Biochemist: The target is 7,8-dihydroneopterin aldolase from Planctobacterium marinum, and the binder is a nanobody. All structures and binding effects discussed here come from a computer model, not from the bench. Residues are numbered sequentially along each chain.

Target sequence: MDKIIINGLLIDTIIGVYDWEREKSQRVILNLVLKTDLNLPMQSDNVADTIDYAAIVQRIEKLAEQHRPELLERFAELIFADLFSLFPLTEIQLQILKPDILQQVDTIGIEITRTRELYVPKGVKG

Starting nanobody, the first parent: QVQLQQSGGGLVQAGGSLRLSCAASGRTDDILNMGWFRQAPGKEREFVGGISWAVGSATYADSVRGRFTISRDDAKATVYLQMNSLKPEDTAVYYCATLSFNDDDDGYGVYWIWGQGTQVTVSS

The predicted pose of the binder on its target:
């Protein structure tokens, strides 16, 4: 099973629930480990032969720009849903880190791992 | 919660065209993506095409690529399936479905919501 590793992806986005967070973008750091199986039914007609990490980055940047999520968990679910729909991934491990506003540590964040099965409909032939 | 209402469909001669609509209502901000599926008599339900709600890019199954087009009306939370150059093998019940975000007390999750289906019949 092949893996793609994307470490240190810098994304500027509106994130968080406080009023000042809604007014000003923050730079978050994404770390991804993507597991692939090229035999999966694909919902994209342009990525069947290889997984293009530049396309993955562009998708994440667009999601952040258009959704301006309040919660890191919601941003993560947007990423999972989009990437599972377009790429032949079996599992995504995603870490999202942002600066600690209290400055007690360098960063604070979440790490979530999801498998493909919840993000595609059951019983559907591809 | 999101609700889906389908419209369009019907009988058409081979080579003809039809346009299906799927209108979303309710908590449409929770929609993550939306897809079109079909089920012919005696066959498994199959993917036709889909669109990312966030970005608006569309993907298609090989059997319909070049003939079917998915589009979106941002203002109406509605997606369309334009079906051109129809063939008798396109005869099926067509469903739209969405993957929607859902919160609960312990966190969040995702689940699929299905439209009611619409019959498309292509005569030879």
């Amino acid at each position: 099973m092949d893996k793609i590793i994307i470490n240190g992806l810098l994304i500027d986005t509106i994130i968080g629930v406080y009023d000042w967070e809604r007014e000003k973008s923050q730079r978050v750091i994404l770390n991804l480990v993507l597991k692939t199986d090229l035999n999966l039914p694909m919902q994209s007609d342009n990525v069947a032969d290889t997984i293009d990490y530049a396309a993955i980055v562009q998708r994440i940047e667009k999601l952040a720009e258009q959704h301006r999520p309040e919660l890191l968990e919601r941003f993560a679910e947007l990423i999972f849903a989009d990437l599972f729909s377009l790429f032949p991934l079996t599992e995504i491990q995603l870490q999202i880190l942002k600066p600690d506003i209290l400055q007690q540590v360098d960063t604070i964040g979440i790490e979530i791992t999801r498998t493909r099965e919840l993000y595609v409909p059951k019983g559907v032939k591809g | 919660q999101v609700q889906l209402q389908q419209s369009g469909g019907g009988l058409v001669q081979a080579g003809g065209s039809l346009r299906l609509s799927c209108a979303a209502s309710g908590r449409t901000d929770d929609i993550l993506n939306m897809g079109w599926f079909r089920q012919a008599p005696g066959k498994e339900r199959e993917f036709v095409g889909g669109i990312s709600w966030a970005v608006g890019s569309a993907t298609y199954a090989d059997s319909v690529r070049g003939r079917f087009t998915i589009s979106r009306d941002d203002a109406k939370a509605t997606v369309y399936l334009q079906m051109n150059s129809l063939k008798p093998e396109d005869t099926a019940v067509y469903y739209c479905a969405t993957l929607s975000f859902n919160d609960d007390d312990d966190g969040y999750g995702v689940y699929w919501i299905w439209g009611q289906g619409t019959q498309v019949t292509v005569s030879s």

The first mutant combines Asp29Phe in CDR1, Ala58Thr in CDR2 and Asp106Thr in CDR3. How does it compare with the parent?

Structural biologist: The combination is predicted to weaken binding, so the parent stays. In the parent, the backbone of nanobody Asp29 hydrogen-bonds to target Arg74, while Ala58 and Asp106 make no steady contact with the target. The model cannot place the mutant reliably, so its new contacts are unknown. One possible reason is that phenylalanine removes a negative charge close to the positive Arg74, but the three mutations are not separated.

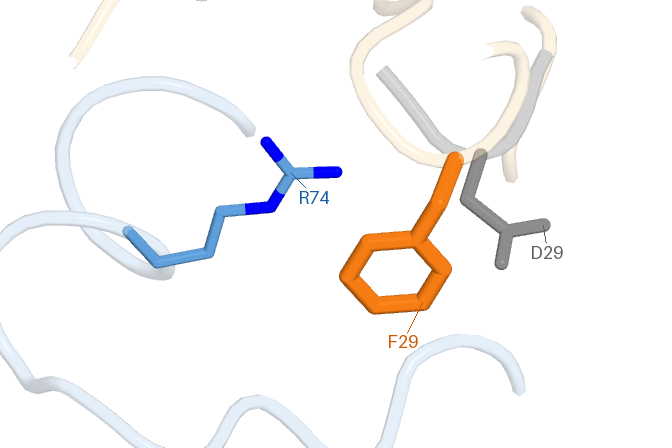
Close-up of Asp29Phe near target Arg74, with the old side chain in gray, the new one in orange and the target residue in blue. The close-ups each come from a single predicted structure, whose polar contacts are dashed; the description keeps to bonds found in a majority of the models.

Biochemist: Next come Asn33Ile in CDR1 and Val110Pro in CDR3. What does this pair do?

Structural biologist: Together they are predicted to be advantageous, and this mutant becomes the new parent. Asn33 only grazes target Ala81 and Ser85, whereas Ile33 packs firmly against Ser85. Pro110 keeps the contacts Val110 had, with target Glu77 and Tyr119. Elsewhere, nanobody Phe101 gains target Leu78, while the Asp29 backbone hydrogen bond to Arg74 and the Tyr108 contact with Glu73 disappear. A plausible reading is that an apolar side chain suits position 33 better than a polar amide with no firm partner. The pair shares the credit, though.

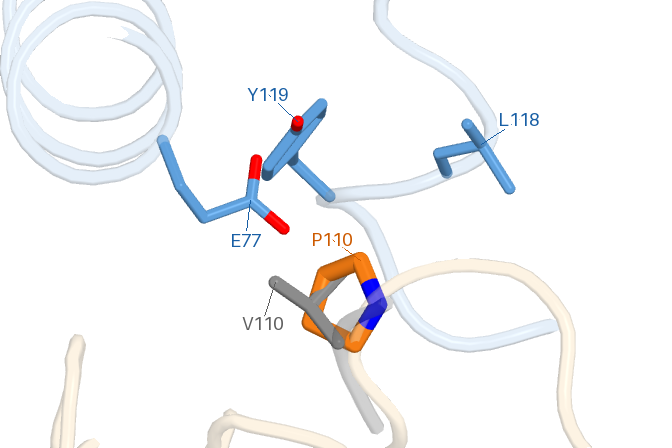
Close-up of Val110Pro with target residues Glu77, Leu118 and Tyr119.

Biochemist: On that parent, consider Ser57Val in CDR2 with Asp103Pro in CDR3.

Structural biologist: This mutant is predicted to bind less well than the parent, which is kept. Ser57 hydrogen-bonds to target Arg59; Val57 gives that up and packs on target Leu86 instead. Position 103 has no steady target contact before or after. So we see a polar contact exchanged for an apolar one, but the contacts alone don't show why the balance is unfavorable here.

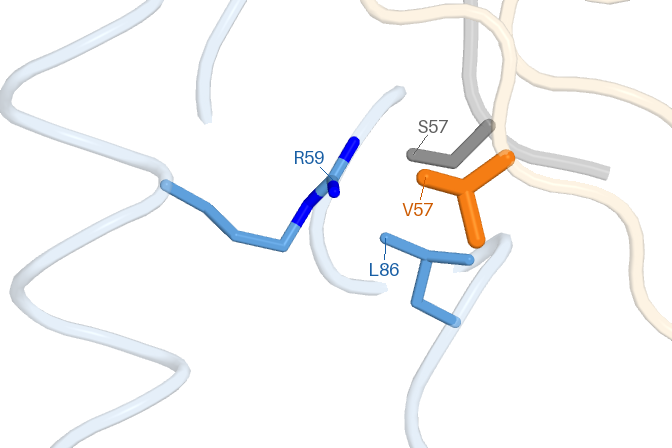
Close-up of Ser57Val with target residues Arg59 and Leu86.

Biochemist: Asp29Phe and Ala58Thr appear again, now without the change at Asp106. What is the effect in this parent?

Structural biologist: Strongly damaging, according to the prediction, so the parent is unchanged. The contacts offer little explanation: Asp29 has no steady target partner in this parent, and Ala58 only brushes target Leu86. The mutant's own placement is too uncertain to read. What can be said is that the pair also does badly without Asp106Thr, although the parent differs from the one used before.

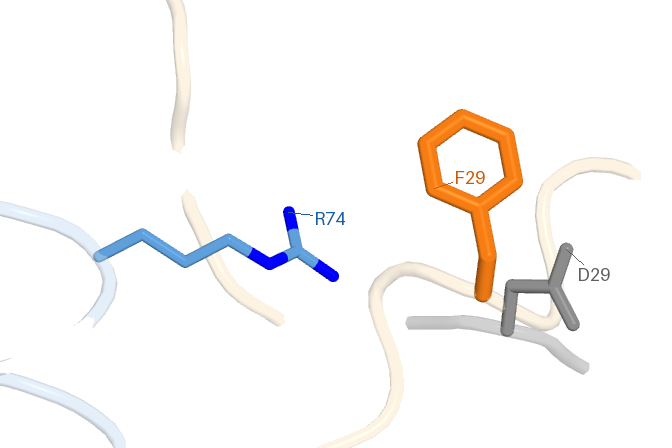
Close-up of Asp29Phe with target residue Arg74.

Biochemist: The next mutant has one mutation in each CDR: Ile33Lys, Ser57Ile and Leu99Val.

Structural biologist: Binding is predicted to weaken greatly, and the parent stands. It has Ile33 packed on target Ser85, Ser57 hydrogen-bonded to Arg59, and Leu99 packed on Tyr119. None of these can be traced in the mutant, whose docking is unresolved. Lysine probably fits poorly because it brings a charge to a spot where an apolar side chain was packing. Still, Ser57Ile also removes a hydroxyl and Leu99Val trims a side chain, so the blame can't be assigned.

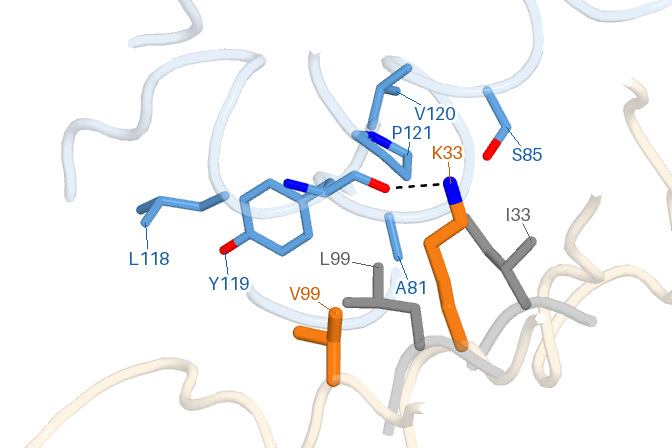
Close-up of Ile33Lys and Leu99Val with target residues Ala81, Ser85, Leu118, Tyr119, Val120 and Pro121.

Biochemist: Now three mutations within CDR2: Ser52Val, Val55Thr and Ala58Thr.

Structural biologist: This mutant is predicted to strengthen binding, and it replaces the parent. Ser52 had a hydrogen bond to target Asp82; Val52 packs on Ala81 instead. Val55 had packed on target Arg59, Lys62 and Leu63, while Thr55 now hydrogen-bonds to Asp82 and packs on it. Thr58 has no steady contact.

The nanobody also shifts on the target. Leu32 trades Ala81 for Glu77, Ile33 trades Ser85 for Tyr119, Phe47 gains Pro121, and Arg45 loses Val124. The likely benefit is a better match of polarity, with threonine's hydroxyl facing acidic Asp82 and valine next to Ala81. The three mutations and the shift can't be credited separately.

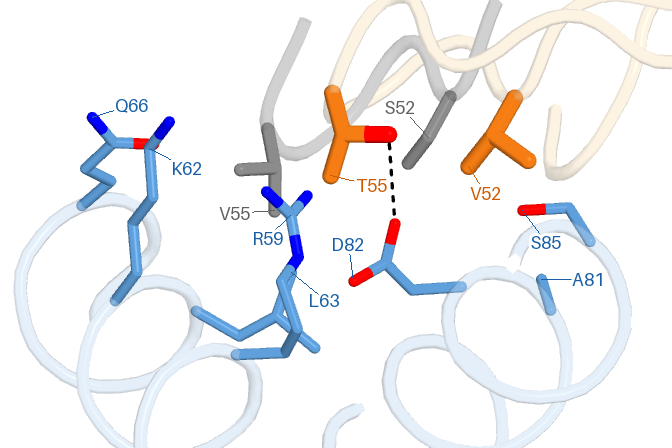
Close-up of Val55Thr and Ser52Val with target residues Arg59, Lys62, Leu63, Gln66, Ala81, Asp82 and Ser85.

Biochemist: What about Asp29Glu in CDR1, Ser57Thr in CDR2 and Leu99Ser in CDR3?

Structural biologist: The prediction is a large loss of binding, so the parent remains. There, Asp29 touches target Arg74 only lightly, Ser57 hydrogen-bonds to Asp82 and packs on Leu86, and Leu99 packs on Leu118 and Tyr119. The model finds no dependable arrangement for the mutant. Glutamate keeps the charge and threonine keeps the hydroxyl, so Leu99Ser looks like the harshest change: a small polar side chain replaces an apolar one that was packing. That is an inference, as no mutant tests it alone.

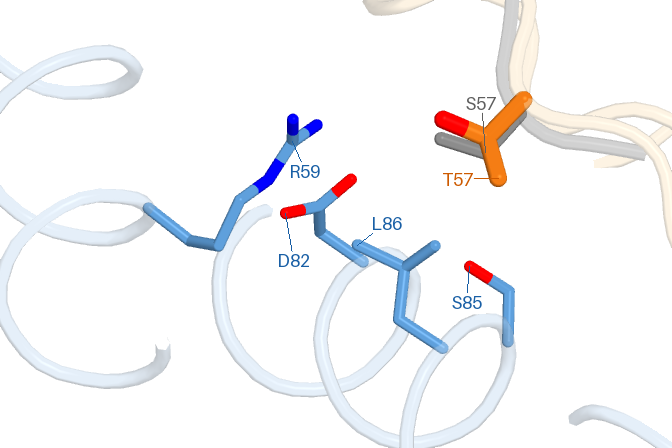
Close-up of Ser57Thr with target residues Arg59, Asp82, Ser85 and Leu86.

Biochemist: Ser57Val and Asp103Pro return, this time joined by Asp105Gly in CDR3. Does the new setting matter?

Structural biologist: It seems to: the trio is predicted to be advantageous and becomes the parent. Val57 loses the hydrogen bond to target Asp82 but packs on both Ser85 and Leu86. Pro103 gives up a salt bridge that Asp103 had with Arg74, and position 105 has no steady contact either way. In return, Val52 adds a contact with Asp82, framework Arg65 forms a salt bridge with Asp45, and Phe101 reaches Leu71.

Thr55 already hydrogen-bonds to Asp82 in this parent, which may make the hydroxyl at 57 easier to lose. Asp105Gly and the altered pose both separate this result from the earlier one, so neither can be singled out.

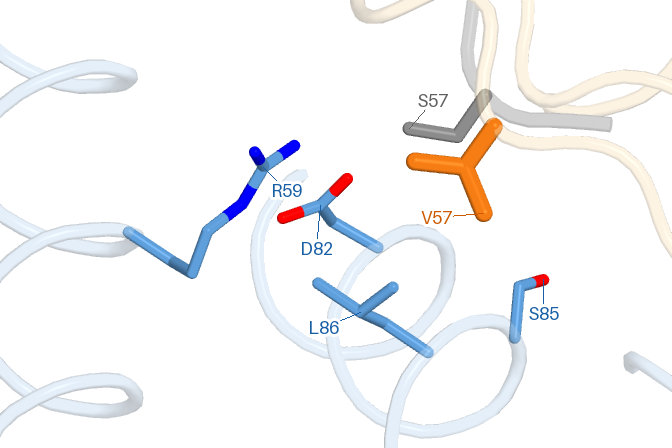
Close-up of Ser57Val with target residues Arg59, Asp82, Ser85 and Leu86.

Biochemist: Take Ile33Ser, Val57Gly and Phe101Thr, again one in each CDR.

Structural biologist: Severely damaging, the model predicts, and the parent is retained. Its Ile33 packs on target Ala81 and Tyr119, Val57 on Ser85 and Leu86, and Phe101 on Leu71, Glu73, Arg74 and Glu77. All three mutations shrink an apolar side chain, so lost packing is the natural inference. The mutant has no trustworthy pose to confirm it, and the share of each position is unknown.

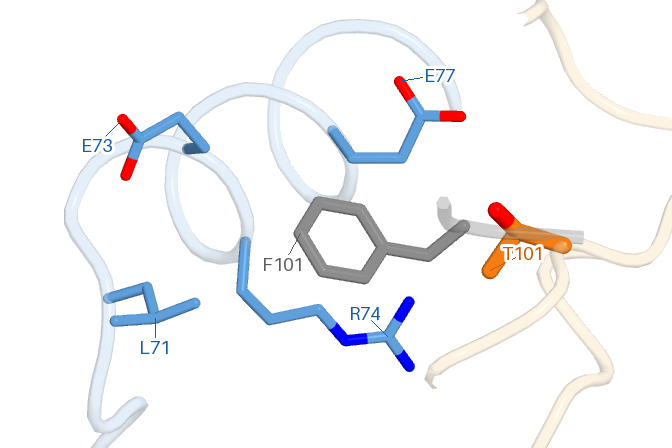
Close-up of Phe101Thr with target residues Leu71, Glu73, Arg74 and Glu77.

Biochemist: Gentler substitutions, then: Val52Met in CDR2, with Leu99Phe and Phe101Tyr in CDR3.

Structural biologist: Even these are predicted to weaken binding greatly, leaving the parent in place. Val52 packs on target Ala81 and Asp82, Leu99 on Leu118 and Tyr119, and Phe101 on Leu71, Glu73, Arg74 and Glu77. Methionine and phenylalanine stay apolar but are larger, and tyrosine adds a hydroxyl to the ring. Limited room is a possible cause, but the mutant's position is unclear and the contacts don't reveal which change matters most.

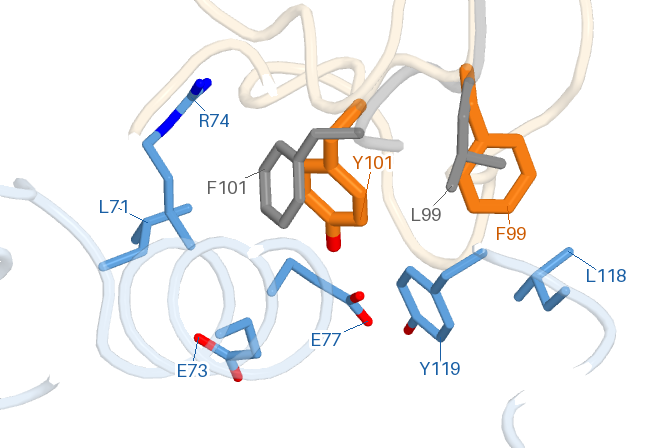
Close-up of Phe101Tyr and Leu99Phe, laid onto the parent's pose, with target residues Leu71, Glu73, Arg74, Glu77, Leu118 and Tyr119.

Biochemist: Next are Val52Phe and Thr55Val in CDR2 with Leu99Asp in CDR3.

Structural biologist: A large drop in binding is predicted, and the parent is not replaced. Thr55 is the residue that hydrogen-bonds to target Asp82, and valine's side chain cannot do that. Leu99Asp sets a negative charge where leucine packs on Leu118 and Tyr119, and Val52Phe puts a much bulkier group beside Ala81 and Asp82. Each is a reasonable suspect, yet the model gives no firm pose and the mutations come together.

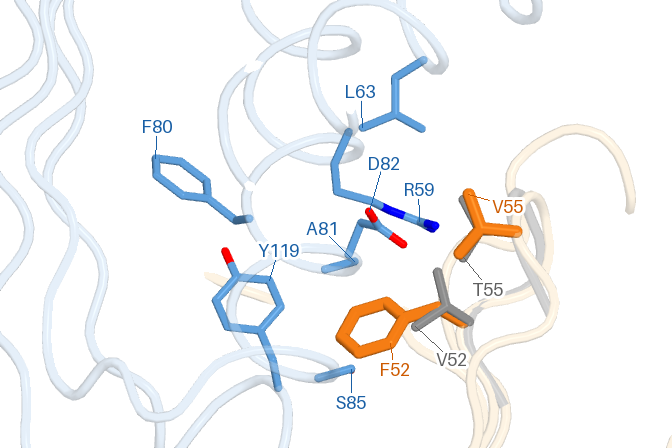
Close-up of Val52Phe and Thr55Val, laid onto the parent's pose, with target residues Arg59, Leu63, Phe80, Ala81, Asp82, Ser85 and Tyr119.

Biochemist: Ile33Asn and Pro110Val restore two starting residues, and Val57Arg is new. How does this mutant do?

Structural biologist: It is predicted to bind far more weakly, so the parent carries on. Ile33 packs on target Ala81 and Tyr119, Val57 on Ser85 and Leu86, and Pro110 on Glu77, Leu118 and Tyr119. Asparagine and arginine bring polarity and charge to positions that pack through apolar side chains, which probably hurts. With no settled complex to inspect, the cost of restoring Val110 can't be judged separately.

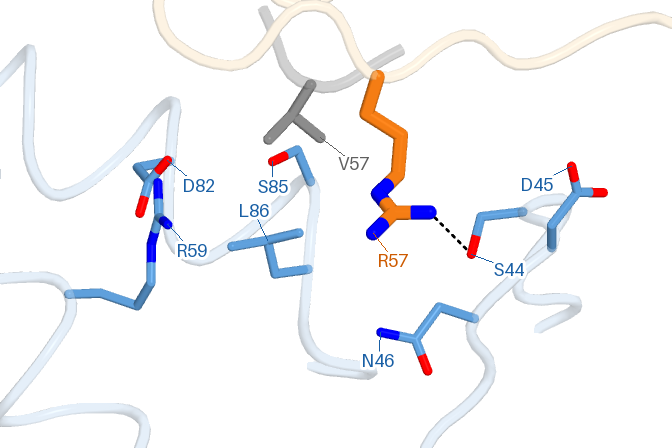
Close-up of Val57Arg with target residues Ser44, Asp45, Asn46, Arg59, Asp82, Ser85 and Leu86.

Biochemist: Only CDR3 changes in the next mutant: Leu99Gln and Phe101Leu.

Structural biologist: The pair is predicted to be highly damaging, and the parent holds. Glutamine puts a polar amide where Leu99 packs on target Leu118 and Tyr119. Leucine stays apolar but lacks the aromatic ring that Phe101 lays against Leu71, Glu73, Arg74 and Glu77. Both losses could contribute, though the mutant's contacts can't be resolved.

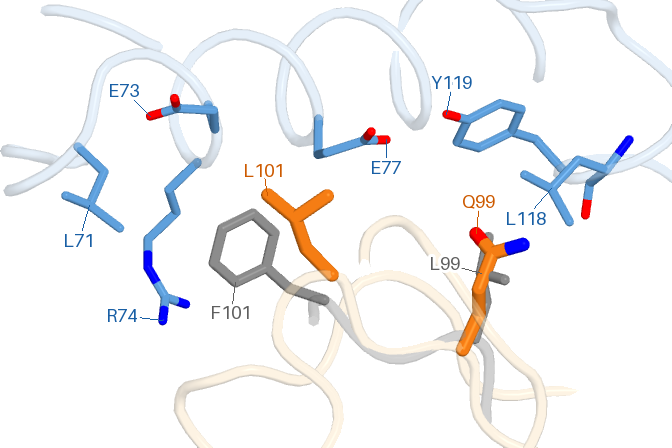
Close-up of Phe101Leu and Leu99Gln, laid onto the parent's pose, with target residues Leu71, Glu73, Arg74, Glu77, Leu118 and Tyr119.

Biochemist: Thr55Ser in CDR2 and Leu99Ile in CDR3 look conservative. They come with Gly109Asn, also in CDR3.

Structural biologist: The prediction is nonetheless much weaker binding, and the parent stays. Serine keeps the hydroxyl that could serve target Asp82 but loses a methyl group. Isoleucine is as apolar as leucine, with a different shape, at the site facing Leu118 and Tyr119. Gly109 barely meets Arg114, and asparagine adds a side chain there. These contacts don't account for so large an effect, and the mutant has no clear pose.

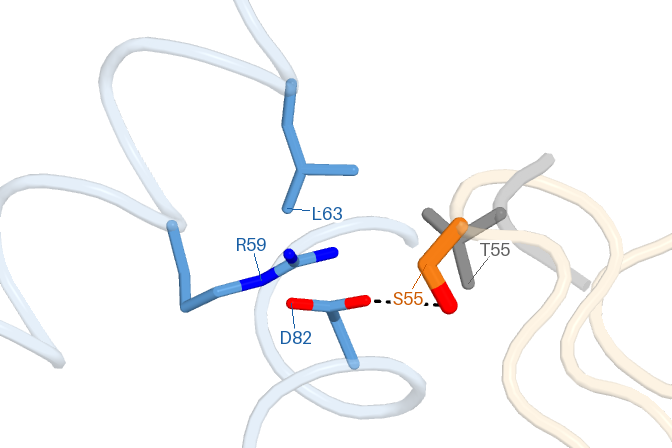
Close-up of Thr55Ser with target residues Arg59, Leu63 and Asp82.

Biochemist: And Val52Lys in CDR2 with Pro110His and Trp112Ile in CDR3?

Structural biologist: Strongly damaging by prediction, so the parent is kept. Trp112 uses its side chain to hydrogen-bond to the backbone of target Leu118 and also packs on Pro121; isoleucine cannot make that hydrogen bond. Lysine brings a charge to the position that packs on Ala81 and Asp82, and histidine replaces the proline that packs on Glu77, Leu118 and Tyr119. The lost tryptophan is a likely contributor, but not an isolated one.

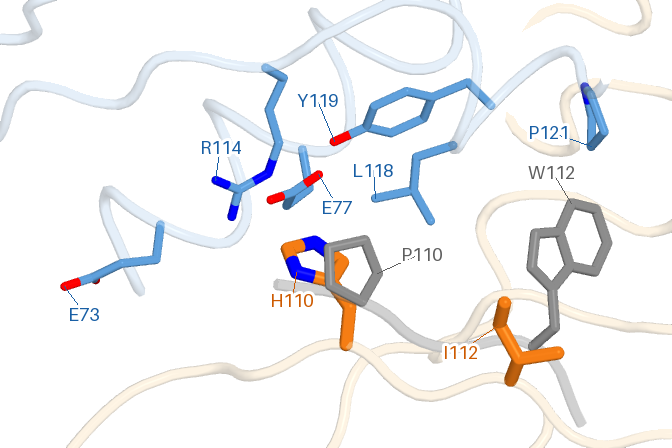
Close-up of Pro110His and Trp112Ile, laid onto the parent's pose, with target residues Glu73, Glu77, Arg114, Leu118, Tyr119 and Pro121.

Biochemist: Which design stands best at the end, and what does it carry?

Structural biologist: The parent from the second Ser57Val mutant. It combines Asn33Ile, Ser52Val, Val55Thr, Ser57Val, Ala58Thr, Asp103Pro, Asp105Gly and Val110Pro, and is predicted to bind far more strongly than the starting nanobody.

Final nanobody: QVQLQQSGGGLVQAGGSLRLSCAASGRTDDILIMGWFRQAPGKEREFVGGIVWATGVTTYADSVRGRFTISRDDAKATVYLQMNSLKPEDTAVYYCATLSFNPDGDGYGPYWIWGQGTQVTVSS

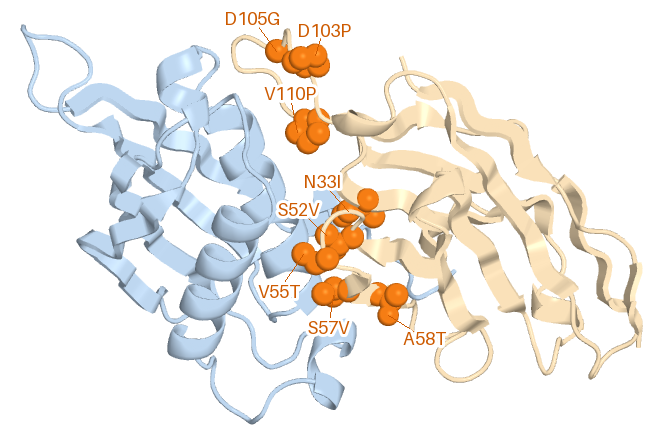
The whole final complex, with the target in pale blue, the nanobody in pale orange and the side chains that differ from the start as orange spheres.

Biochemist: So what does this target want from a binder?

Structural biologist: The predictions favor an apolar core with a few well-placed polar contacts. In CDR3, keep Leu99 against target Leu118 and Tyr119, and Phe101 against Leu71, Glu73, Arg74 and Glu77. Every replacement tried at either position sits in a mutant predicted to be much worse, even the close relatives. Pro110 and Trp112 complete that surface, and Trp112 adds its hydrogen bond to the Leu118 backbone.

In CDR1, an apolar Ile33 is favored over lysine, serine or asparagine. In CDR2, a medium-sized apolar Val52 suits Ala81 and Asp82, while Thr55 supplies the hydroxyl for Asp82. Val57 is favored only in the later setting, so its value depends on its surroundings.

For charge, Asp30 forms a salt bridge with target Arg74, and Arg65 forms one with Asp45. Leave Asp29 alone too: phenylalanine and glutamate both appear only in weaker mutants, although its contact is modest. Avoid putting charged or polar groups at 33 or 99, or shrinking Phe101. Most mutations were tried in groups, so treat these as predicted preferences for the whole interface, not as measured contributions of single residues.